The target is a Curtobacterium protein of the nucleotidyl transferase AbiEii/AbiGii toxin family, possibly a single domain of it: MPAPEYVMVAIEQQIADKVAAMMERSHGGDGRSSRAKDLVDLALIAQNLPCDAGLLRDALEVQITTRGLDPFVQVDASDSIQRTFATVAKKAPDLRITWQDAVALTNRMVGPVLTGAIAAGRWDPQWGAWR

The starting design is an 87-residue minibinder: SEKETVLVMLKLKPPDENGKSTVSLRLPSGEERKEFTSRADVRKQLEELLSSGKVTDESSKDRLREMLAAVDDPDKGGTYILNLDIN

Co-folded model of the target and the binder:
Amino acid sequence: MPAPEYVMVAIEQQIADKVAAMMERSHGGDGRSSRAKDLVDLALIAQNLPCDAGLLRDALEVQITTRGLDPFVQVDASDSIQRTFATVAKKAPDLRITWQDAVALTNRMVGPVLTGAIAAGRWDPQWGAWR
Amino acid sequence: SEKETVLVMLKLKPPDENGKSTVSLRLPSGEERKEFTSRADVRKQLEELLSSGKVTDESSKDRLREMLAAVDDPDKGGTYILNLDIN
Repeated sequence: MPAPEYVMVAIEQQIADKVAAMMERSHGGDGRSSRAKDLVDLALIAQNLPCDAGLLRDALEVQITTRGLDPFVQVDASDSIQRTFATVAKKAPDLRITWQDAVALTNRMVGPVLTGAIAAGRWDPQWGAWR
Repeated sequence: SEKETVLVMLKLKPPDENGKSTVSLRLPSGEERKEFTSRADVRKQLEELLSSGKVTDESSKDRLREMLAAVDDPDKGGTYILNLDIN
């Protein structure tokens, strides 16, 4: 069973996919990762994994274009995410965060890339900042 | 101008099978990087934030109190994240 033969999705691609899923207003379907889970995952990524600003910008641009999203400069949480976040976040028992702080943390990571304030650099999850 | 935003990152690990526990409080603010890795220092910093008069939002104060209670509980673990606006 050759697991190494599968293409691993780069972390920047995973971030962009989850951001785009959160910003896509037309989906409410079953059988997909919930948008609240995407926000939990973004908070976990921002706390634990480095990423590259250039690759993240490129990944975000692809997702925005491919999904036909209106441009945005920050991620927000829909009413559905706000209502369901605490229940979904219980599945990550080591993480104590509100949806407000998860959005704020996510935007510390993606906001500067979306606005162009950061064109190059590496996300430092230890300090929640770009280097 | 602008208000300063401090990211408060508290990570607690209770003692593992070898008796090792860890605590880390990180308080990045602009270019400043402050880290505290003993429970006594972490408690002091959380208490200073809470008593400073610079944090006025009650929800933020309640979360700082939750963090303080977690620091004082030897069996409590978790990662606590708060984006704190300081005036």

The site includes a target loop at D94 to T98, helical residues Q47, D101, A104 and R108, and another loop carrying Q126 and W127. The binder's fourth strand runs along the first loop, with T79 and I81 making backbone hydrogen bonds to it. Binder residues M9, R26, P28, R33 and E35 gather around target W127.

All structures and outcomes here are computed predictions, and none has been measured. Every substitution is in the binder, and each trial is compared with the parent sequence, the best design up to that point.

## Trial 1

What happens with K11->Q in strand 1, P28->F in strand 2 and G78->H in strand 4?

Result: The variant ranks far lower and has no reliable predicted pose. In the parent sequence, P28 rests on target W127, while K11 and G78 only graze target Q47 and D94. The larger rings may crowd the interface, but no single substitution can be blamed.

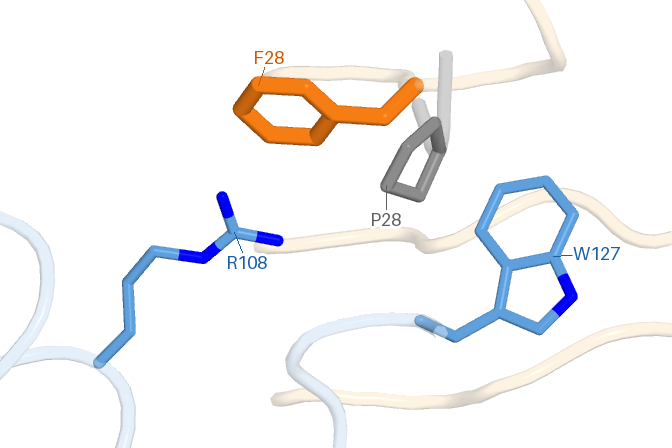
P28->F near target R108 and W127, with the old side chain gray, the new one orange and target residues blue. Dashes in these pictures mark polar contacts in a single prediction; only those that persist from model to model count as bonds in the text.

## Trial 2

How does the design fare with P28->N, K44->A in helix 1 and D85->E in strand 4?

Result: It ranks higher and becomes the parent sequence. Where proline simply lay against target W127, N28 hydrogen bonds to that residue's backbone, using an amide that proline lacks. Positions 44 and 85 have no lasting target contact before or after. Elsewhere, binder L7 reaches target G128, I81 reaches target L105, and K11 bonds to the backbone of target Q47. N28 is a plausible source of the gain, though it is not tested alone.

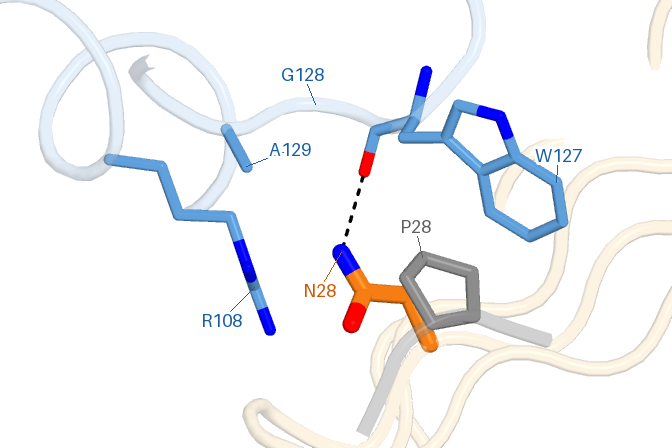
P28->N with target R108, W127, G128 and A129.

## Trial 3

What does N83->F do in strand 4?

Result: This variant ranks higher and is carried forward as the parent sequence. Asparagine hydrogen bonded to target D101 and touched A104. Phenylalanine keeps the bond made through its own backbone and spreads across target D101, A104, L105 and R108. Covering this partly nonpolar helix face seems to outweigh losing both the side-chain hydrogen bonds and the salt bridge from binder R63 to target D101.

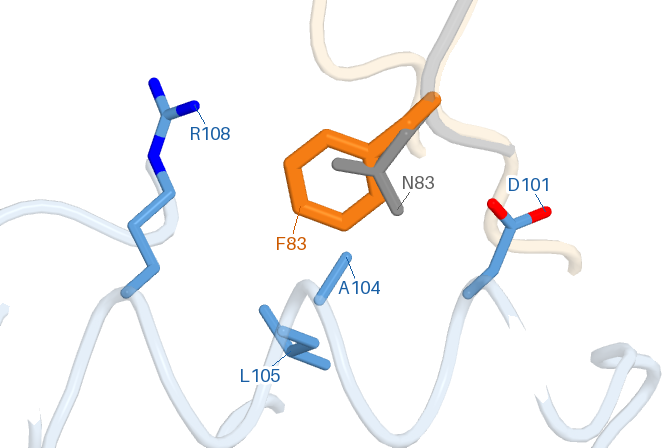
N83->F against target D101, A104, L105 and R108.

## Trial 4

What follows from L7->K in strand 1, with L82->G and F83->H in strand 4?

Result: The design ranks far lower, and its placement on the target is uncertain. L7 had leaned on target R108 and G128, L82 had brushed target D101, and F83 had covered the helix. Lysine could repel R108, glycine could loosen the strand, and histidine is more polar than phenylalanine. Any of these may contribute.

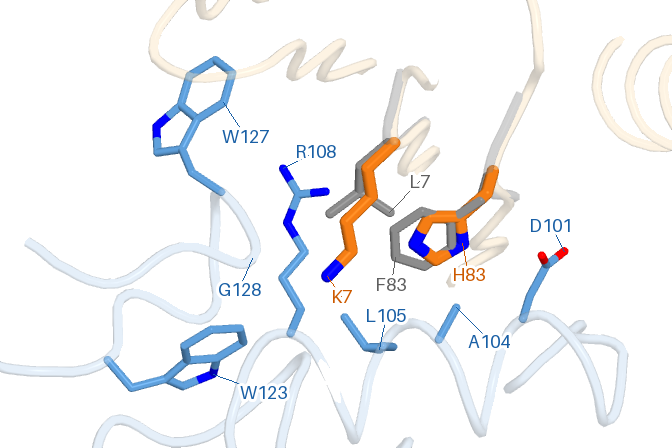
An overlay of F83->H and L7->K with target D101, A104, L105, R108 and G128.

## Trial 5

Where do L7->S and M9->F in strand 1, plus K76->F in a loop, leave the design?

Result: They leave it ranking far lower, without a dependable pose. Serine offers less nonpolar surface than L7 laid against target R108 and G128, and a rigid ring replaces M9, which by now sits on target Q47. Removing the positive charge of K76 near target R96 looks sensible, but any benefit is hidden in this combination.

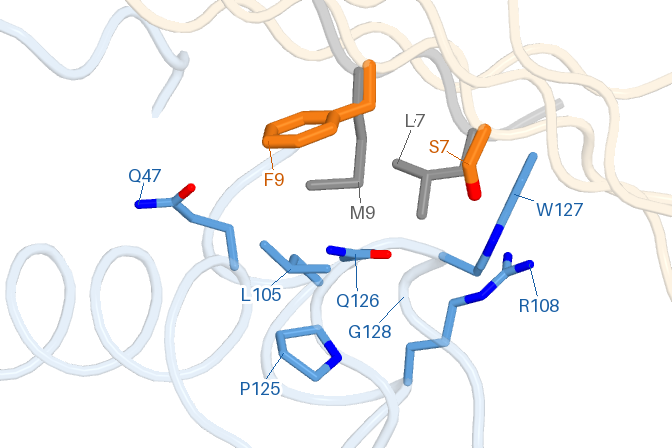
An overlay of M9->F and L7->S with target Q47, R108, W127 and G128.

## Trial 6

What is the effect of F83->Y?

Result: The variant ranks far lower. Tyrosine touches the same target residues, D101, A104, L105 and R108, and keeps the backbone hydrogen bond, but binder K11 loses its bond to the backbone of target Q47. The added hydroxyl may be awkward to accommodate, although the local contacts do not explain so large a drop.

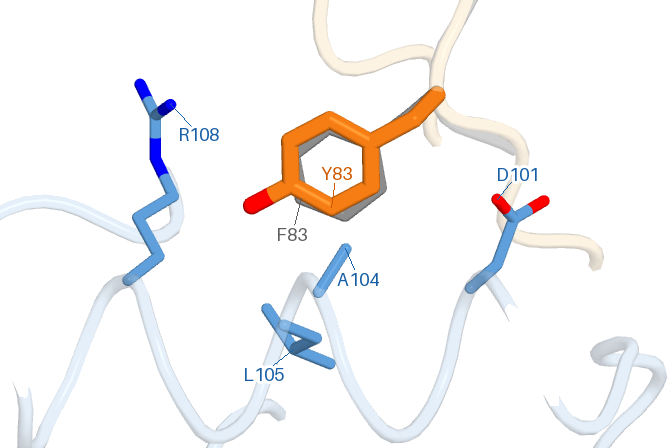
F83->Y beside target D101, A104, L105 and R108.

## Trial 7

How do R26->T in strand 2, K34->L in strand 3 and G78->Y work together?

Result: Together they rank far lower, and the binder sits differently. R26 had lain against target Q126 and W127, whereas T26 just skims target P93. The faint contacts of K34 with target W127 and G78 with target D94 disappear. Threonine may be too short to replace arginine, but the other substitutions could also move the binder.

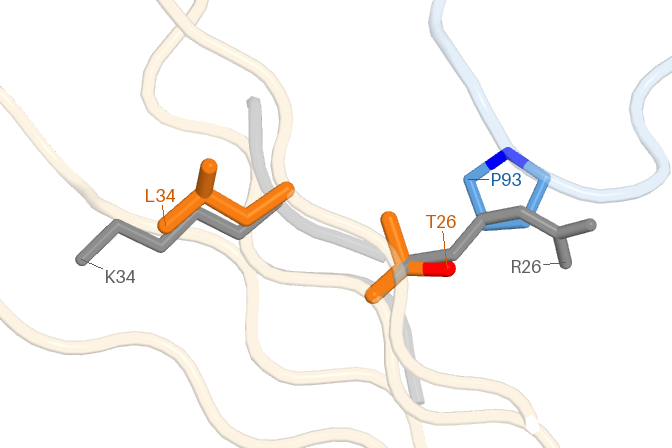
An overlay of R26->T and K34->L with target P93.

## Trial 8

What about R26->M alone?

Result: The design ranks far lower, with no trustworthy pose. Methionine is long and flexible but lacks arginine's flat, charged tip, a group well suited to lying against an aromatic ring or an amide. This suggests that target Q126 and W127 need more from position 26 than nonpolar bulk.

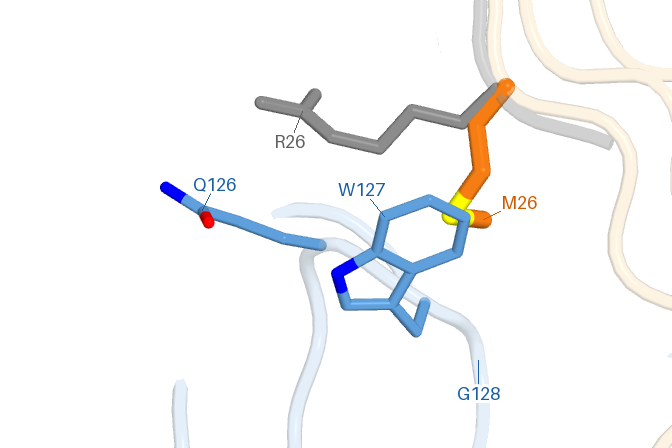
An overlay of R26->M with target Q126, W127 and G128.

## Trial 9

How does M9->F fare by itself?

Result: It ranks lower. Methionine lies against target Q47, while phenylalanine instead contacts target Q126, W127 and G128. Binder R63 regains its salt bridge with target D101, but binder T79 loses contact with target L95. The ring may disturb the seating of strand 4, and its new contacts do not appear to compensate.

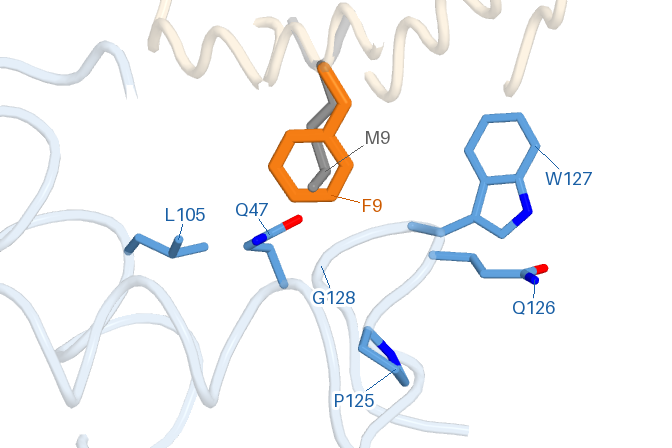
M9->F with target Q47, Q126, W127 and G128.

## Trial 10

What comes of F83->L?

Result: Leucine at this position ranks far lower. It keeps the backbone hydrogen bond to target D101 and still touches target A104, L105 and R108, but no longer packs against D101. Binder K11 loses its bond to the target Q47 backbone, and T79 leaves target L95. Being nonpolar seems insufficient here, and the broad, flat shape of phenylalanine probably matters.

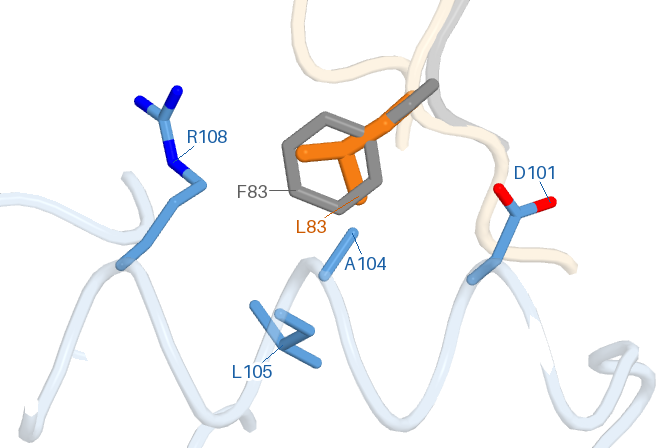
F83->L against target D101, A104, L105 and R108.

## Trial 11

What does E66->D do in helix 2?

Result: The variant ranks about level with the parent sequence, which is kept. E66 forms a salt bridge with target R96, while the shorter aspartate makes no lasting contact. Meanwhile, binder R63 pairs with target D101 again. Either one bridge offsets the other or neither contributes much.

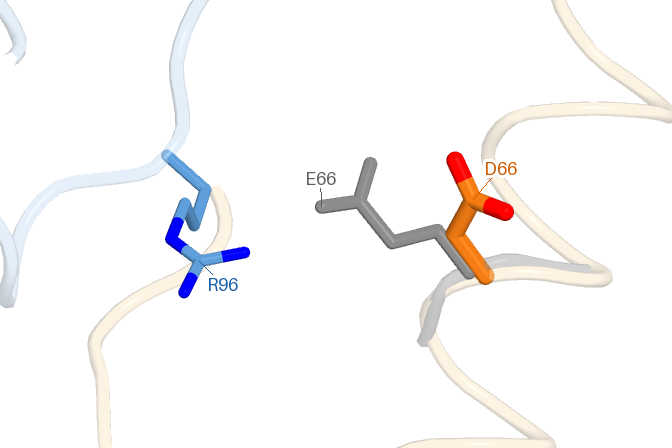
E66->D near target R96.

## Trial 12

What happens when N28->W joins R33->F and K34->V in strand 3?

Result: The combination ranks far lower and adopts another pose. N28, R33 and, faintly, K34 had all touched target W127. Now W28 lies among target K37, V40, V88, K91, A92 and P93, bonding to the K91 backbone. F33 meets target A92 and P93, and V34 has no regular partner. The aromatic rings find other surface, which apparently cannot replace the fit around W127.

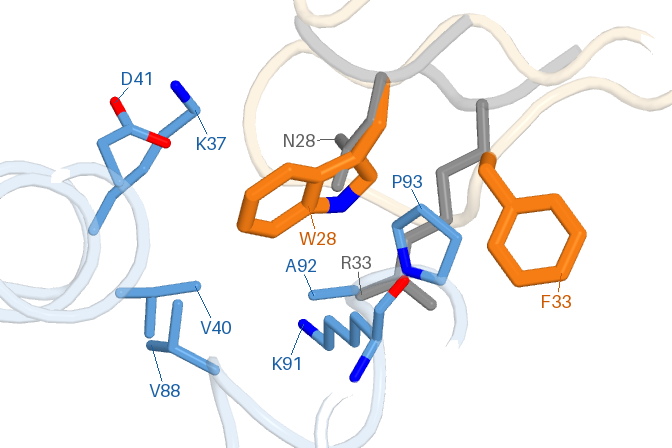
An overlay of N28->W and R33->F with target K37, V40, V88, K91, A92 and P93.

## Trial 13

How does the design respond to R26->Y, K34->D and L82->Y?

Result: It ranks far lower, again in a different pose. Position 26 trades target Q126 and W127 for target L44, K91, A92 and P93. Positions 34 and 82 lose their light contacts with target W127 and D101. Losing arginine is a likely factor given trial 8, though the other substitutions may add to it.

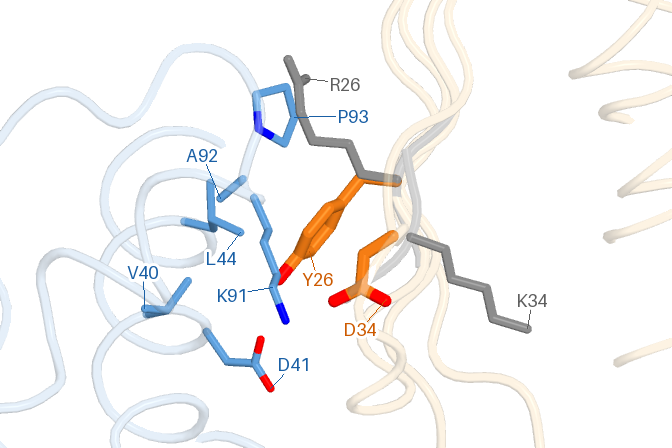
An overlay of R26->Y and K34->D with target L44, K91, A92 and P93.

## Trial 14

What if M9->F comes with G78->I and Y80->R in strand 4?

Result: The variant ranks far lower, and no pose is predicted with confidence. Y80 had rested against target R96, where an arginine would bring like charges together. Isoleucine adds bulk where G78 grazed target D94. M9->F alone costs less, so the strand 4 substitutions probably deepen the loss.

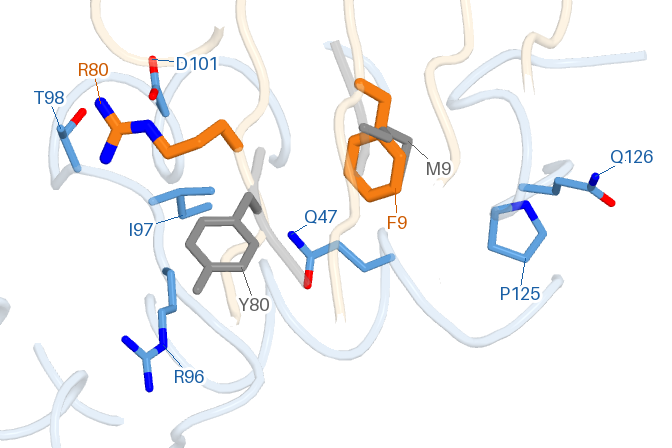
M9->F and Y80->R with target Q47, R96, I97 and Q126.

## Trial 15

What do M9->H, R26->Q and Y80->E do as a set?

Result: The set ranks far lower, leaving the binder's position unresolved. It replaces the side chains that lay against target Q47, Q126, W127 and R96. Glutamate could in principle pair with R96, but it gives up tyrosine's ring, and glutamine lacks the charge of R26. Their separate effects cannot be told apart.

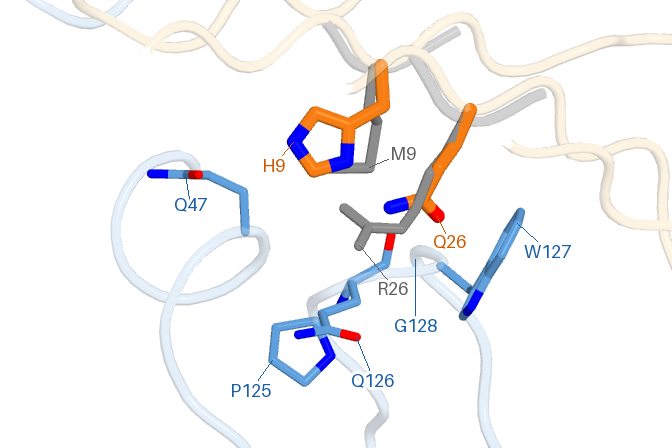
An overlay of M9->H and R26->Q with target Q47, Q126 and W127.

## Trial 16

What is the outcome of L82->N?

Result: The design ranks far lower. Both residues make only slight contact with target D101, so direct contacts do not account for the drop. Binder K11 loses its bond to the target Q47 backbone, while R63 regains its bridge to target D101. Leucine may support the binder's own fold, holding strand 4 in place better than polar asparagine can.

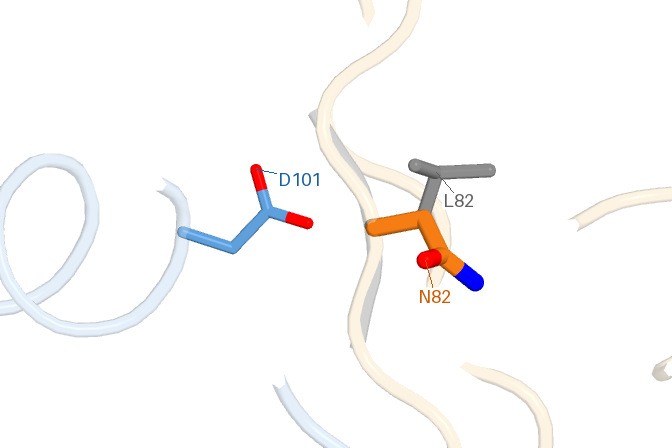
L82->N near target D101.

## Trial 17

How does I81->L in strand 4 turn out?

Result: It ranks far lower. Leucine keeps isoleucine's contacts with target Q47, I97 and L105 and its backbone pairing with target R96. However, binder M9 leaves target Q47, K11 loses its bond to that residue's backbone, and T79 leaves target L95. Isoleucine branches next to the backbone and favors strands, so its shape may help align these neighbors.

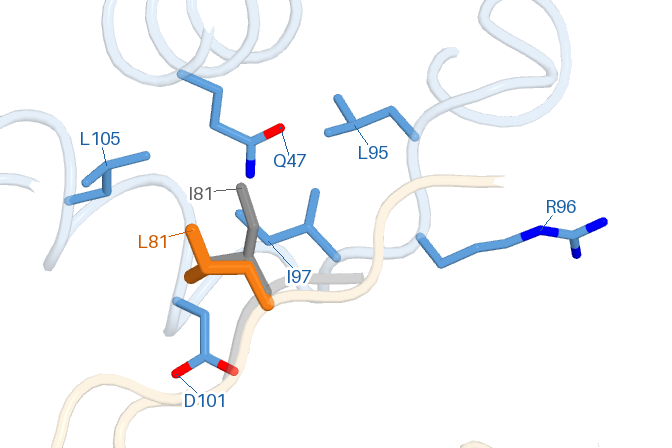
I81->L with target Q47, L95, R96, I97 and L105.

## The best design

The best design comes from trial 3 and carries P28->N, K44->A, D85->E and N83->F: SEKETVLVMLKLKPPDENGKSTVSLRLNSGEERKEFTSRADVRAQLEELLSSGKVTDESSKDRLREMLAAVDDPDKGGTYILFLEIN

It ranks far higher than the starting design, and its interface is predicted with confidence.

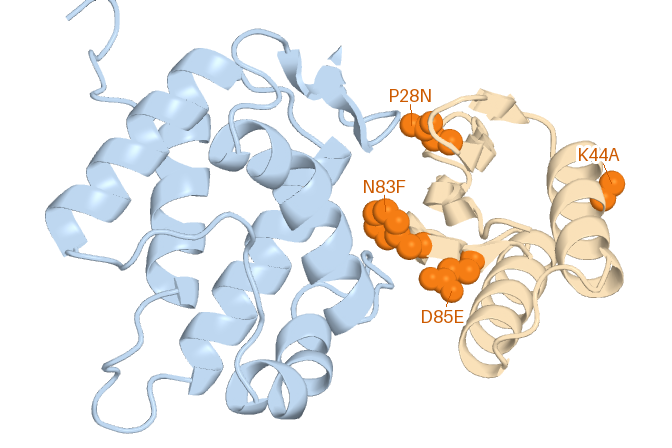
The whole final complex, with the target pale blue, the binder pale orange and side chains that differ from the start as orange spheres.

## What this target wants

The predictions favor a binder strand that pairs, through T79 and I81, with the backbone of target D94 and R96, while Y80 lies against R96. Along that strand they prefer isoleucine to leucine at 81, and leucine to asparagine at 82. At 83 they favor phenylalanine over asparagine, tyrosine or leucine for covering the target helix from D101 to R108.

Around target W127, they favor arginine at 26 and support a small hydrogen-bonding residue, asparagine, at 28, although its contribution is not isolated. Near target Q47, flexible methionine at 9 does better than phenylalanine. The bond from binder K11 to the Q47 backbone is lost in several poorly ranked variants, so it may signal a well-seated binder. The salt bridges from binder R63 and E66 appear more negotiable.

The predictions discourage replacing R26 and assuming that a similar side chain will serve at 81 or 83. Large aromatics at 26 or 28, tried only alongside other substitutions, accompany shifted or uncertain poses and are also best treated with caution.